# Fitting an antibody to the strands of an ATP synthase subunit

A surface built from beta strands presents a mixed chemical problem. Exposed backbone groups need hydrogen bonds, charged side chains give up water reluctantly, and nonpolar patches favor burial. Here an antibody Fv faced such a surface on an ATP synthase F1 complex delta/epsilon subunit N-terminal domain-containing protein from Candidatus Kaiserbacteria bacterium.

Target sequence: MRCVISSPTNTDTYATLRSVILPTVRGTEQVLSGHAEYITRIDSGDVRLEAEDGTVEAVPVHNAICWVSAGEVRIIL

Starting antibody: VH: QVQLQQSAAELARPGASVKMSCKASGYTFTSYYIHWIKQRPGQGLEWIGYINPGNGETEYNQKFRDKTTLTADKSSSTAYMQLSSLTSEDSAVYYCARGRELNLNRVYWGQGTLVTVSA VL: QAVVTQESALTTSPGETVTLTCRSSTGAVTESNYANWVQEKPDHLFTGLIGGDFSRIPGVPARFSGSLIGDKAALTITGAQTEDEAIYFCALRIGNHLVFGGGTKLTVL

Predicted complex (target, then binder):
């Protein structure tokens, strides 16, 4: 699955992820391929991106809206 | 503007250690990884490894795992690389570069630190 | 032991379009290899050009673009300029490591 992290000035795209872990206002949530569509918020925390090889990158985000749809996680800063 | 300012050239003896620095400015230091790259004269680039300054996590090219130690200091926005047990094979220019781990976006390079190992 | 291969040298002229390629010994280059491109000018001056999602570094001219062509990553310079004479390296993420190509010397006559 893909993750796209967008700000007014930049867009970062991550292809071929196994999972995305979101530090949402409702708690930590894991998104896998085939996850149902939903929208949530991140106040502050690390989005954890797991590659197919098991490598994890932590991307700090603040005050973001997350939209999960069609095998894609969009994070709008 | 994003800048990576590397420490001055090092002259060292075989068997010694050197520690070089990479001071970041113009962005949030913990938001990007710091990669280290080696360039020997007349040769291409070798990736040494990276550090996540936010949590201190590292990954190393196995060739360099016993040679190098990567650290970062969040309070000074500075990444460090230590080379140990120096040999002539370690004579090179060493670069720090900012980027993401996975998609390598928004890459900026430091000016390099020359290390010369001579008996 | 992955090997990343680039053309050793290419020659072009001002105003022409030139494409540099980057291939992997481990198979086809895909989006998950996050091919990125860096320019080296004299005295070891390295400038990032294209990130692994094909985004340009801020300030990089629009004539530089990154893509996948067949089984390879590609850097295209549309309307080359004399100041583009440099060495161009690609880097690929292979496993959890970064592997650099040998670099392409671009000459602009």
């Amino acid at each position: 699955m893909r993750c796209v992290i967008s700000s007014p000035t930049n867009t970062d795209t991550y292809a071929t992820l196994r999972s995305v872990i979101l530090p949402t206002v409702r708690g930590t949530e894991q998104v896998l391929s085939g996850h149902a569509e939903y929208i949530t918020r991140i106040d502050s925390g690390d989005v954890r991106l797991e590659a197919e090889d098991g490598t994890v990158e932590a991307v700090p985000v603040h005050n973001a809206i997350c939209w999960v749809s069609a095998g894609e996680v969009r994070i709008i800063l | 503007q994003v800048q990576l300012q590397q420490s001055a050239a090092e002259l060292a003896r075989p068997g010694a250690s050197v520690k070089m620095s990479c001071k970041a400015s113009g962005y949030t230091f913990t938001s990007y990884y710091i990669h280290w790259i080696k360039q020997r004269p007349g040769q291409g680039l070798e990736w040494i490894g990276y550090i996540n300054p936010g949590n201190g996590e590292t990954e190393y090219n196995q060739k360099f795992r016993d040679k190098t130690t990567l650290t970062a200091d969040k309070s000074s926005s500075t990444a460090y690389m230590q080379l140990s047990s120096l040999t002539s094979e370690d004579s090179a220019v060493y670069y720090c570069a900012r980027g993401r781990e996975l998609n390598l976006n928004r890459v900026y390079w430091g000016q390099g630190t020359l290390v010369t190992v001579s008996a | 032991q992955a090997v990343v291969t680039q053309e050793s040298a290419l020659t072009t002229s001002p105003g022409e379009t030139v494409t540099l390629t980057c291939r992997s010994s481990t198979g086809a280059v895909t989006e998950s290899n996050y091919a990125n491109w860096v320019q080296e000018k004299p005295d070891h001056l390295f400038t990032g050009l294209i990130g692994g999602d094909f985004s340009r570094i801020p300030g990089v001219p629009a004539r530089f673009s990154g893509s996948l062509i067949g089984d390879k990553a590609a850097l295209t310079i549309t309307g080359a300029q004399t100041e583009d004479e440099a060495i161009y390296f690609c880097a690929l993420r292979i496993g959890n490591h970064l592997v650099f190509g040998g670099g392409t010397k671009l000459t602009v006559l």

Antibody residues are labeled VH or VL and numbered sequentially along each chain. All structures, and every verdict on how a mutation affected binding, came from computation rather than experiment. Each round tested one mutation in the working design, the best sequence up to that point.

## CDR-H3 and CDR-L1

Round 1 changed VH Arg100 to Asn, and predicted affinity was far lower. This CDR-H3 arginine had formed a salt bridge with target Asp12, hydrogen-bonded to target Tyr14 and rested against target Glu57. The variant could not be placed reliably on the target, probably because a short, neutral amide lacks both the reach and the charge of arginine.

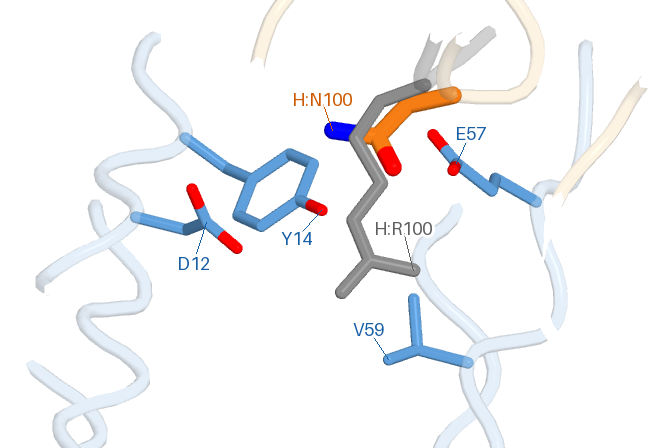
VH Arg100 to Asn is overlaid on the earlier pose, with the old side chain gray, the new one orange, and target Asp12, Tyr14, Glu57 and Val59 blue. The close-ups each come from a single predicted structure, whose polar contacts are dashed; the discussion ignores those that don't recur across predictions.

In round 2, VL Glu31 to Gln ranked much worse. The CDR-L1 glutamate had lain against target Ala15, whereas the glutamine variant had no dependable binding geometry. That modest contact did not explain so large a loss from a side chain of similar shape.

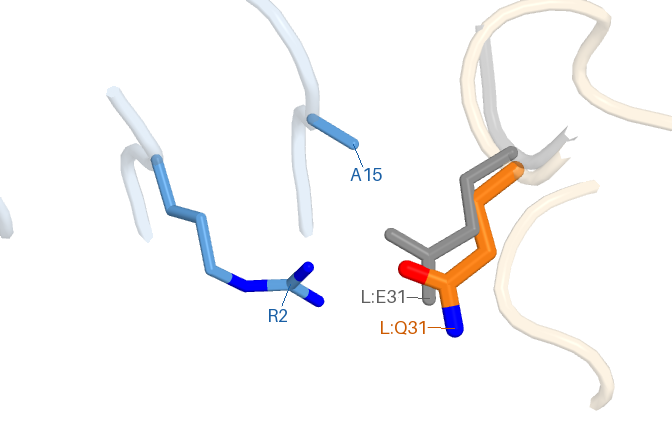
VL Glu31 to Gln is overlaid on the earlier pose beside target Arg2 and Ala15.

VH Glu101 to Gln, in round 3, was expected to enhance affinity. The glutamate had packed against target Glu57 and made a backbone hydrogen bond with it, at the price of bringing negative charges together. Glutamine preserved the packing and the bond, and added a hydrogen bond to the backbone of target Val56. Relief of repulsion, the new bond or both might have helped. The mutation entered the working design.

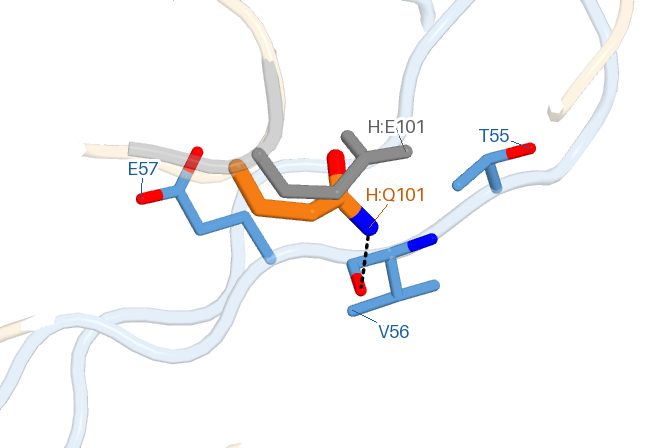
VH Glu101 to Gln is shown with target Thr55, Val56 and Glu57.

Round 4 tested VH Arg100 to Asn in this new background, where it again ranked far worse. The arginine's interactions had narrowed to the salt bridge with target Asp12, yet its replacement still left no credible complex. This pointed to the charge pair as its main contribution.

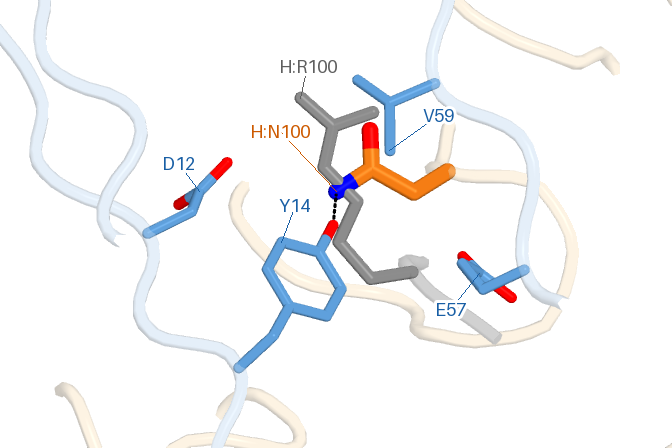
VH Arg100 to Asn is shown among target Asp12, Tyr14, Glu57 and Val59.

With VL Tyr34 to Phe in round 5, predicted affinity was much lower. The CDR-L1 tyrosine had leaned on target Tyr14 and hydrogen-bonded to the backbone of target Ala15. Phenylalanine retained the ring, but the antibody's position became uncertain. The hydroxyl, the only difference between these side chains, probably served as an anchor.

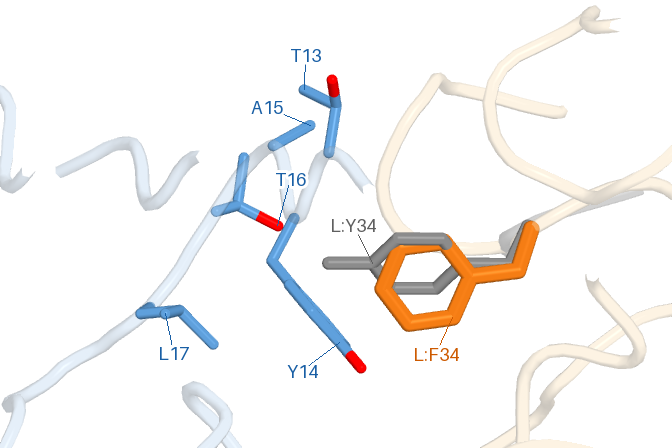
VL Tyr34 to Phe is superimposed on the earlier pose along target Thr13 through Leu17.

## Around target Asp12

Round 6 introduced VH Asn105 to Phe, which was expected to reduce affinity sharply. The CDR-H3 asparagine had donated a hydrogen bond to target Asp12, and no reliable arrangement emerged without it. A phenyl ring cannot supply that bond and may also have crowded the carboxylate.

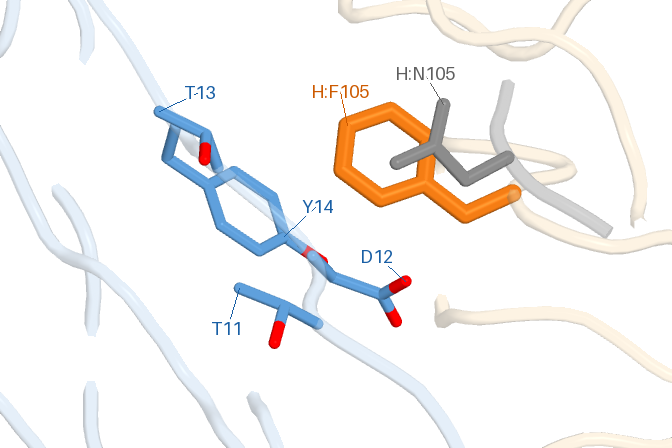
VH Asn105 to Phe is shown with target Thr11, Asp12, Thr13 and Tyr14.

In round 7, VL Asp53 to Ser ranked far worse. This CDR-L2 aspartate had sat near the like charge of target Asp12, but it also contacted target Thr13 and hydrogen-bonded to its backbone. Serine removed the charge, yet the variant had no well-defined binding mode. The fit against target Thr13 was apparently worth more than any repulsion cost.

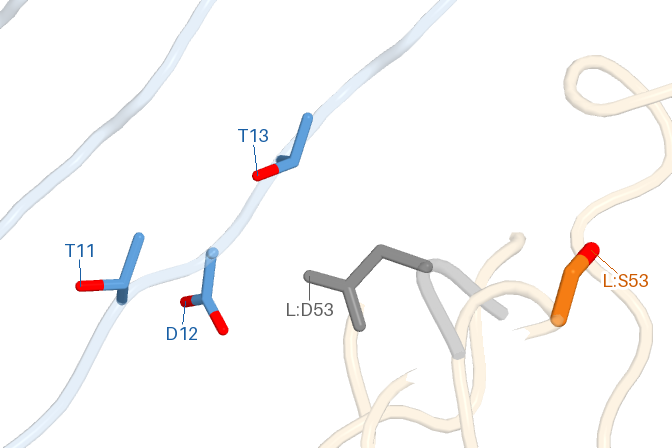
VL Asp53 to Ser is overlaid on the earlier pose near target Thr11, Asp12 and Thr13.

## The rim and the central CDR-H3 loop

Round 8 changed VH Ser31 to Gly, and predicted affinity was higher. Serine and glycine alike only grazed target Pro60 from CDR-H1, so the contacts offered no explanation. Glycine allows a wider range of backbone angles and may have let the loop settle more comfortably. The working design now carried VH Gly31 together with VH Gln101.

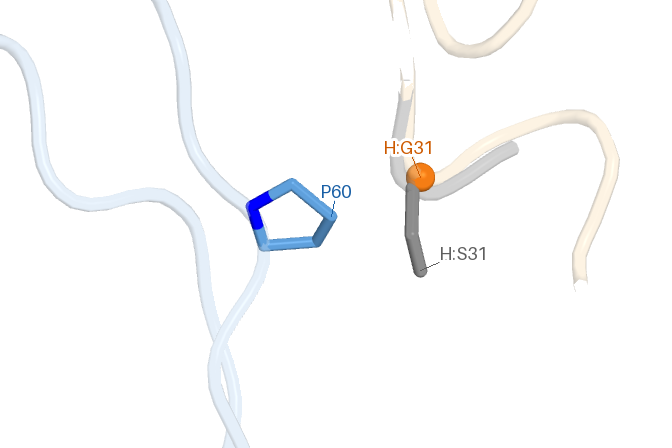
VH Ser31 to Gly is shown beside target Pro60.

VL Asn96 to Ser, in round 9, ranked much worse. The CDR-L3 asparagine had merely brushed target Asp53 and Thr55, but with serine the complex could not be modelled convincingly. Such light contact did not account for the loss, although a role in shaping the loop was possible.

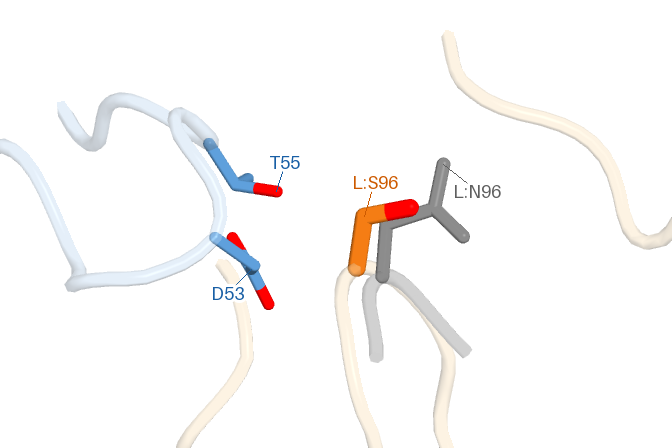
VL Asn96 to Ser is superimposed on the earlier pose near target Asp53 and Thr55.

Round 10 returned to VH Arg100 to Asn, and predicted affinity was once more far lower. Here arginine paired with target Asp12 and lay against target Glu57, while asparagine again left the placement unresolved. The salt bridge was common to all three backgrounds, strengthening the inference that it mattered.

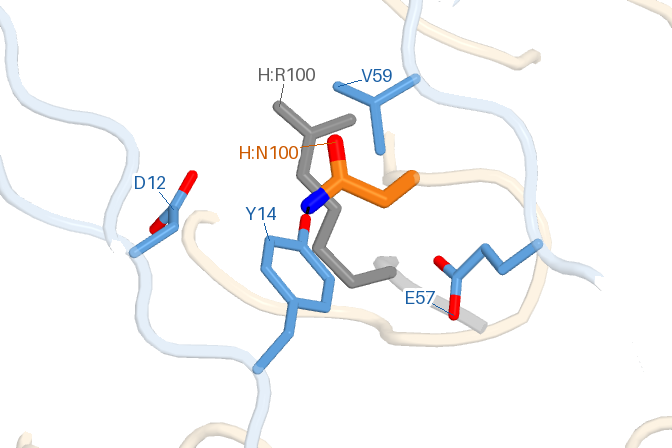
VH Arg100 to Asn appears with target Asp12, Tyr14, Glu57 and Val59.

In round 11, VH Gln101 to Val left predicted affinity essentially unchanged. Valine kept the packing and backbone hydrogen bond with target Glu57 but lost the bond to target Val56. That bond therefore seemed dispensable, and the gain in round 3 was more plausibly due to removal of the negative charge, which neither glutamine nor valine carries. Glutamine stayed in the working design.

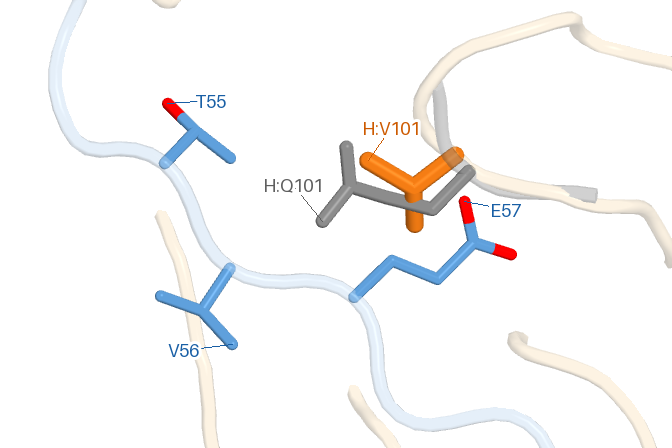
VH Gln101 to Val is shown with target Thr55, Val56 and Glu57.

## CDR-L3 and target Asp53

Round 12 tested VL Arg93 to Gly, a mutation expected to reduce affinity greatly. Arginine had made a salt bridge with Asp53 in a target loop and a hydrogen bond with target Thr55. Glycine had no side chain to offer either partner, a likely reason why no trustworthy complex was found.

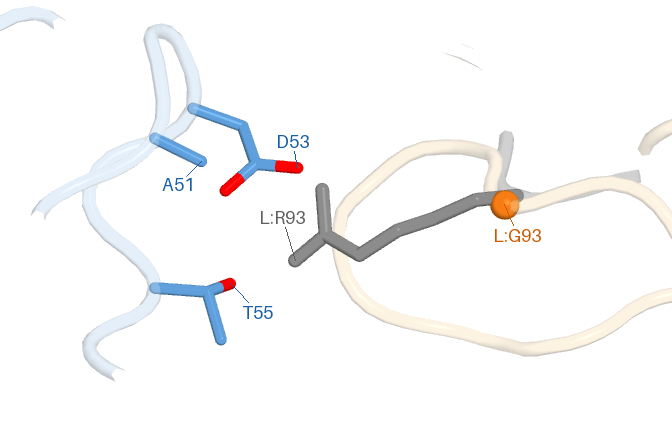
VL Arg93 to Gly is overlaid on the earlier pose with target Ala51, Asp53 and Thr55.

VL Arg93 to Gln followed in round 13 and also ranked far worse. Glutamine is fairly long and can form hydrogen bonds, yet it too left the binding mode uncertain. Taken together, these replacements suggested that the site by target Asp53 needed arginine's positive charge, its full reach or both.

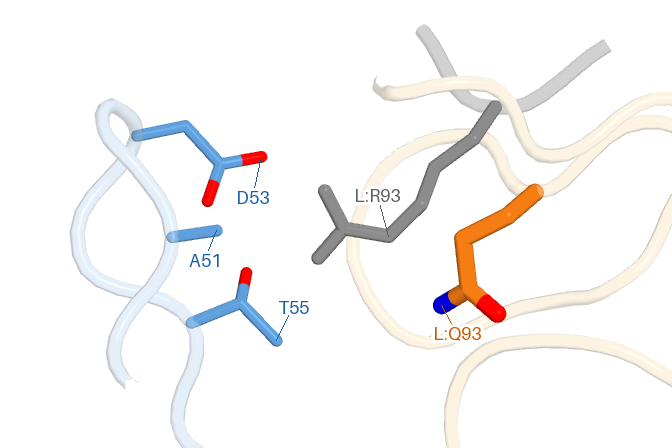
VL Arg93 to Gln is shown beside target Ala51, Asp53 and Thr55.

## CDR-H2 and target Arg48

When round 14 changed VH Asn55 to Tyr, predicted affinity was much lower. Asparagine had made only glancing contact with target Arg48 and Ala58, and the tyrosine variant could not be positioned with confidence. The large ring may have crowded the rim or disturbed the loop, but the contacts did not establish a cause.

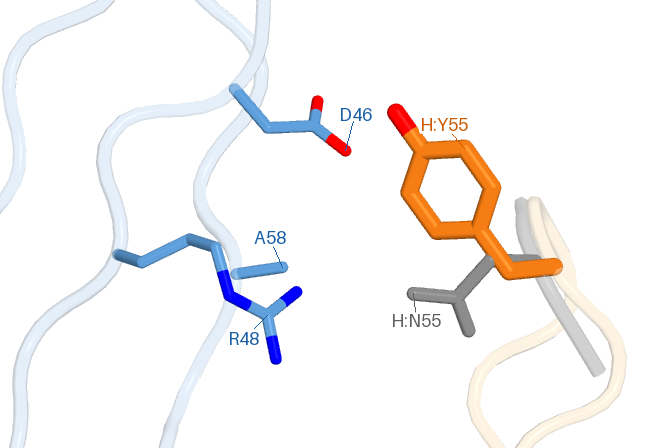
VH Asn55 to Tyr is superimposed on the earlier pose near target Asp46, Arg48 and Ala58.

In round 15, VH Glu57 to Tyr ranked far worse. The glutamate had formed a salt bridge with target Arg48, whereas tyrosine found no consistent partner. Elsewhere, VH Tyr33 and VH Gln101 lost their hydrogen bonds to the target backbone at Ala58 and Val56, respectively, and VH Leu102 lost contact with target Ala51. VL Glu31 gained a salt bridge with target Arg2 and VL Ser32 settled against target Thr16, but these did not compensate. The original charge pair probably helped hold VH against the strands.

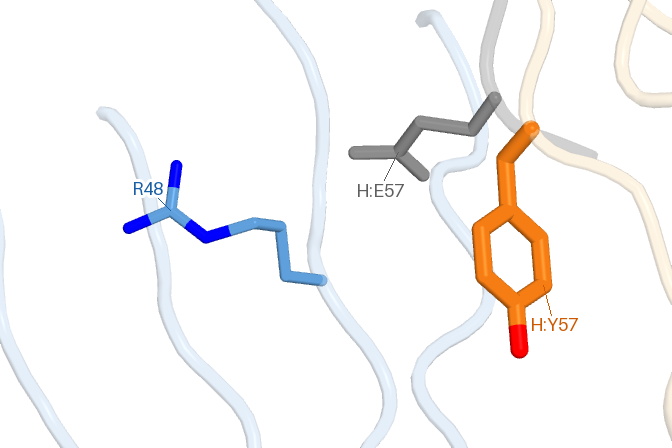
VH Glu57 to Tyr is shown with target Arg48.

## The interface as a whole

The best design combined VH Glu101 to Gln with VH Ser31 to Gly. It ranked far better than the starting antibody, although its interface was predicted with only moderate confidence.

Final antibody: VH: QVQLQQSAAELARPGASVKMSCKASGYTFTGYYIHWIKQRPGQGLEWIGYINPGNGETEYNQKFRDKTTLTADKSSSTAYMQLSSLTSEDSAVYYCARGRQLNLNRVYWGQGTLVTVSA VL: QAVVTQESALTTSPGETVTLTCRSSTGAVTESNYANWVQEKPDHLFTGLIGGDFSRIPGVPARFSGSLIGDKAALTITGAQTEDEAIYFCALRIGNHLVFGGGTKLTVL

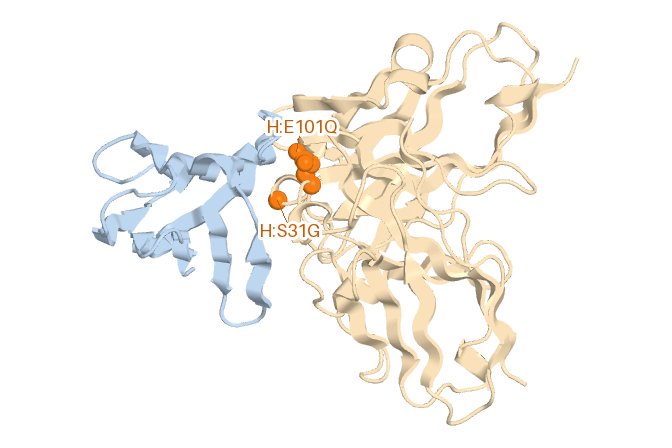
The final complex is shown with the target pale blue, the antibody pale orange, and the mutated positions VH Gly31 and VH Gln101 as orange spheres.

The predictions favored a binder that met the target's charges with opposite ones: VH Arg100 for target Asp12, VL Arg93 for target Asp53, and VH Glu57 for target Arg48. They also favored specific hydrogen-bonding groups, namely the hydroxyl of VL Tyr34, the amide of VH Asn105 and the carboxylate of VL Asp53. In the final model, VH Leu102 supplied nonpolar packing against target Tyr14, Leu49 and Ala51, while VH Tyr33, Asn103 and Arg106 added polar contacts, although these positions were never varied.

Opposite target Glu57, the predictions preferred an uncharged residue at VH 101, either glutamine or valine, and at the rim they preferred glycine to serine at VH 31. They disfavored breaking the charge pairs, placing aromatic rings at VH 55, 57 or 105, and even mild replacements of VL Glu31 and Asn96. Removing a like charge was favored where the residue's packing and backbone hydrogen bond survived the change.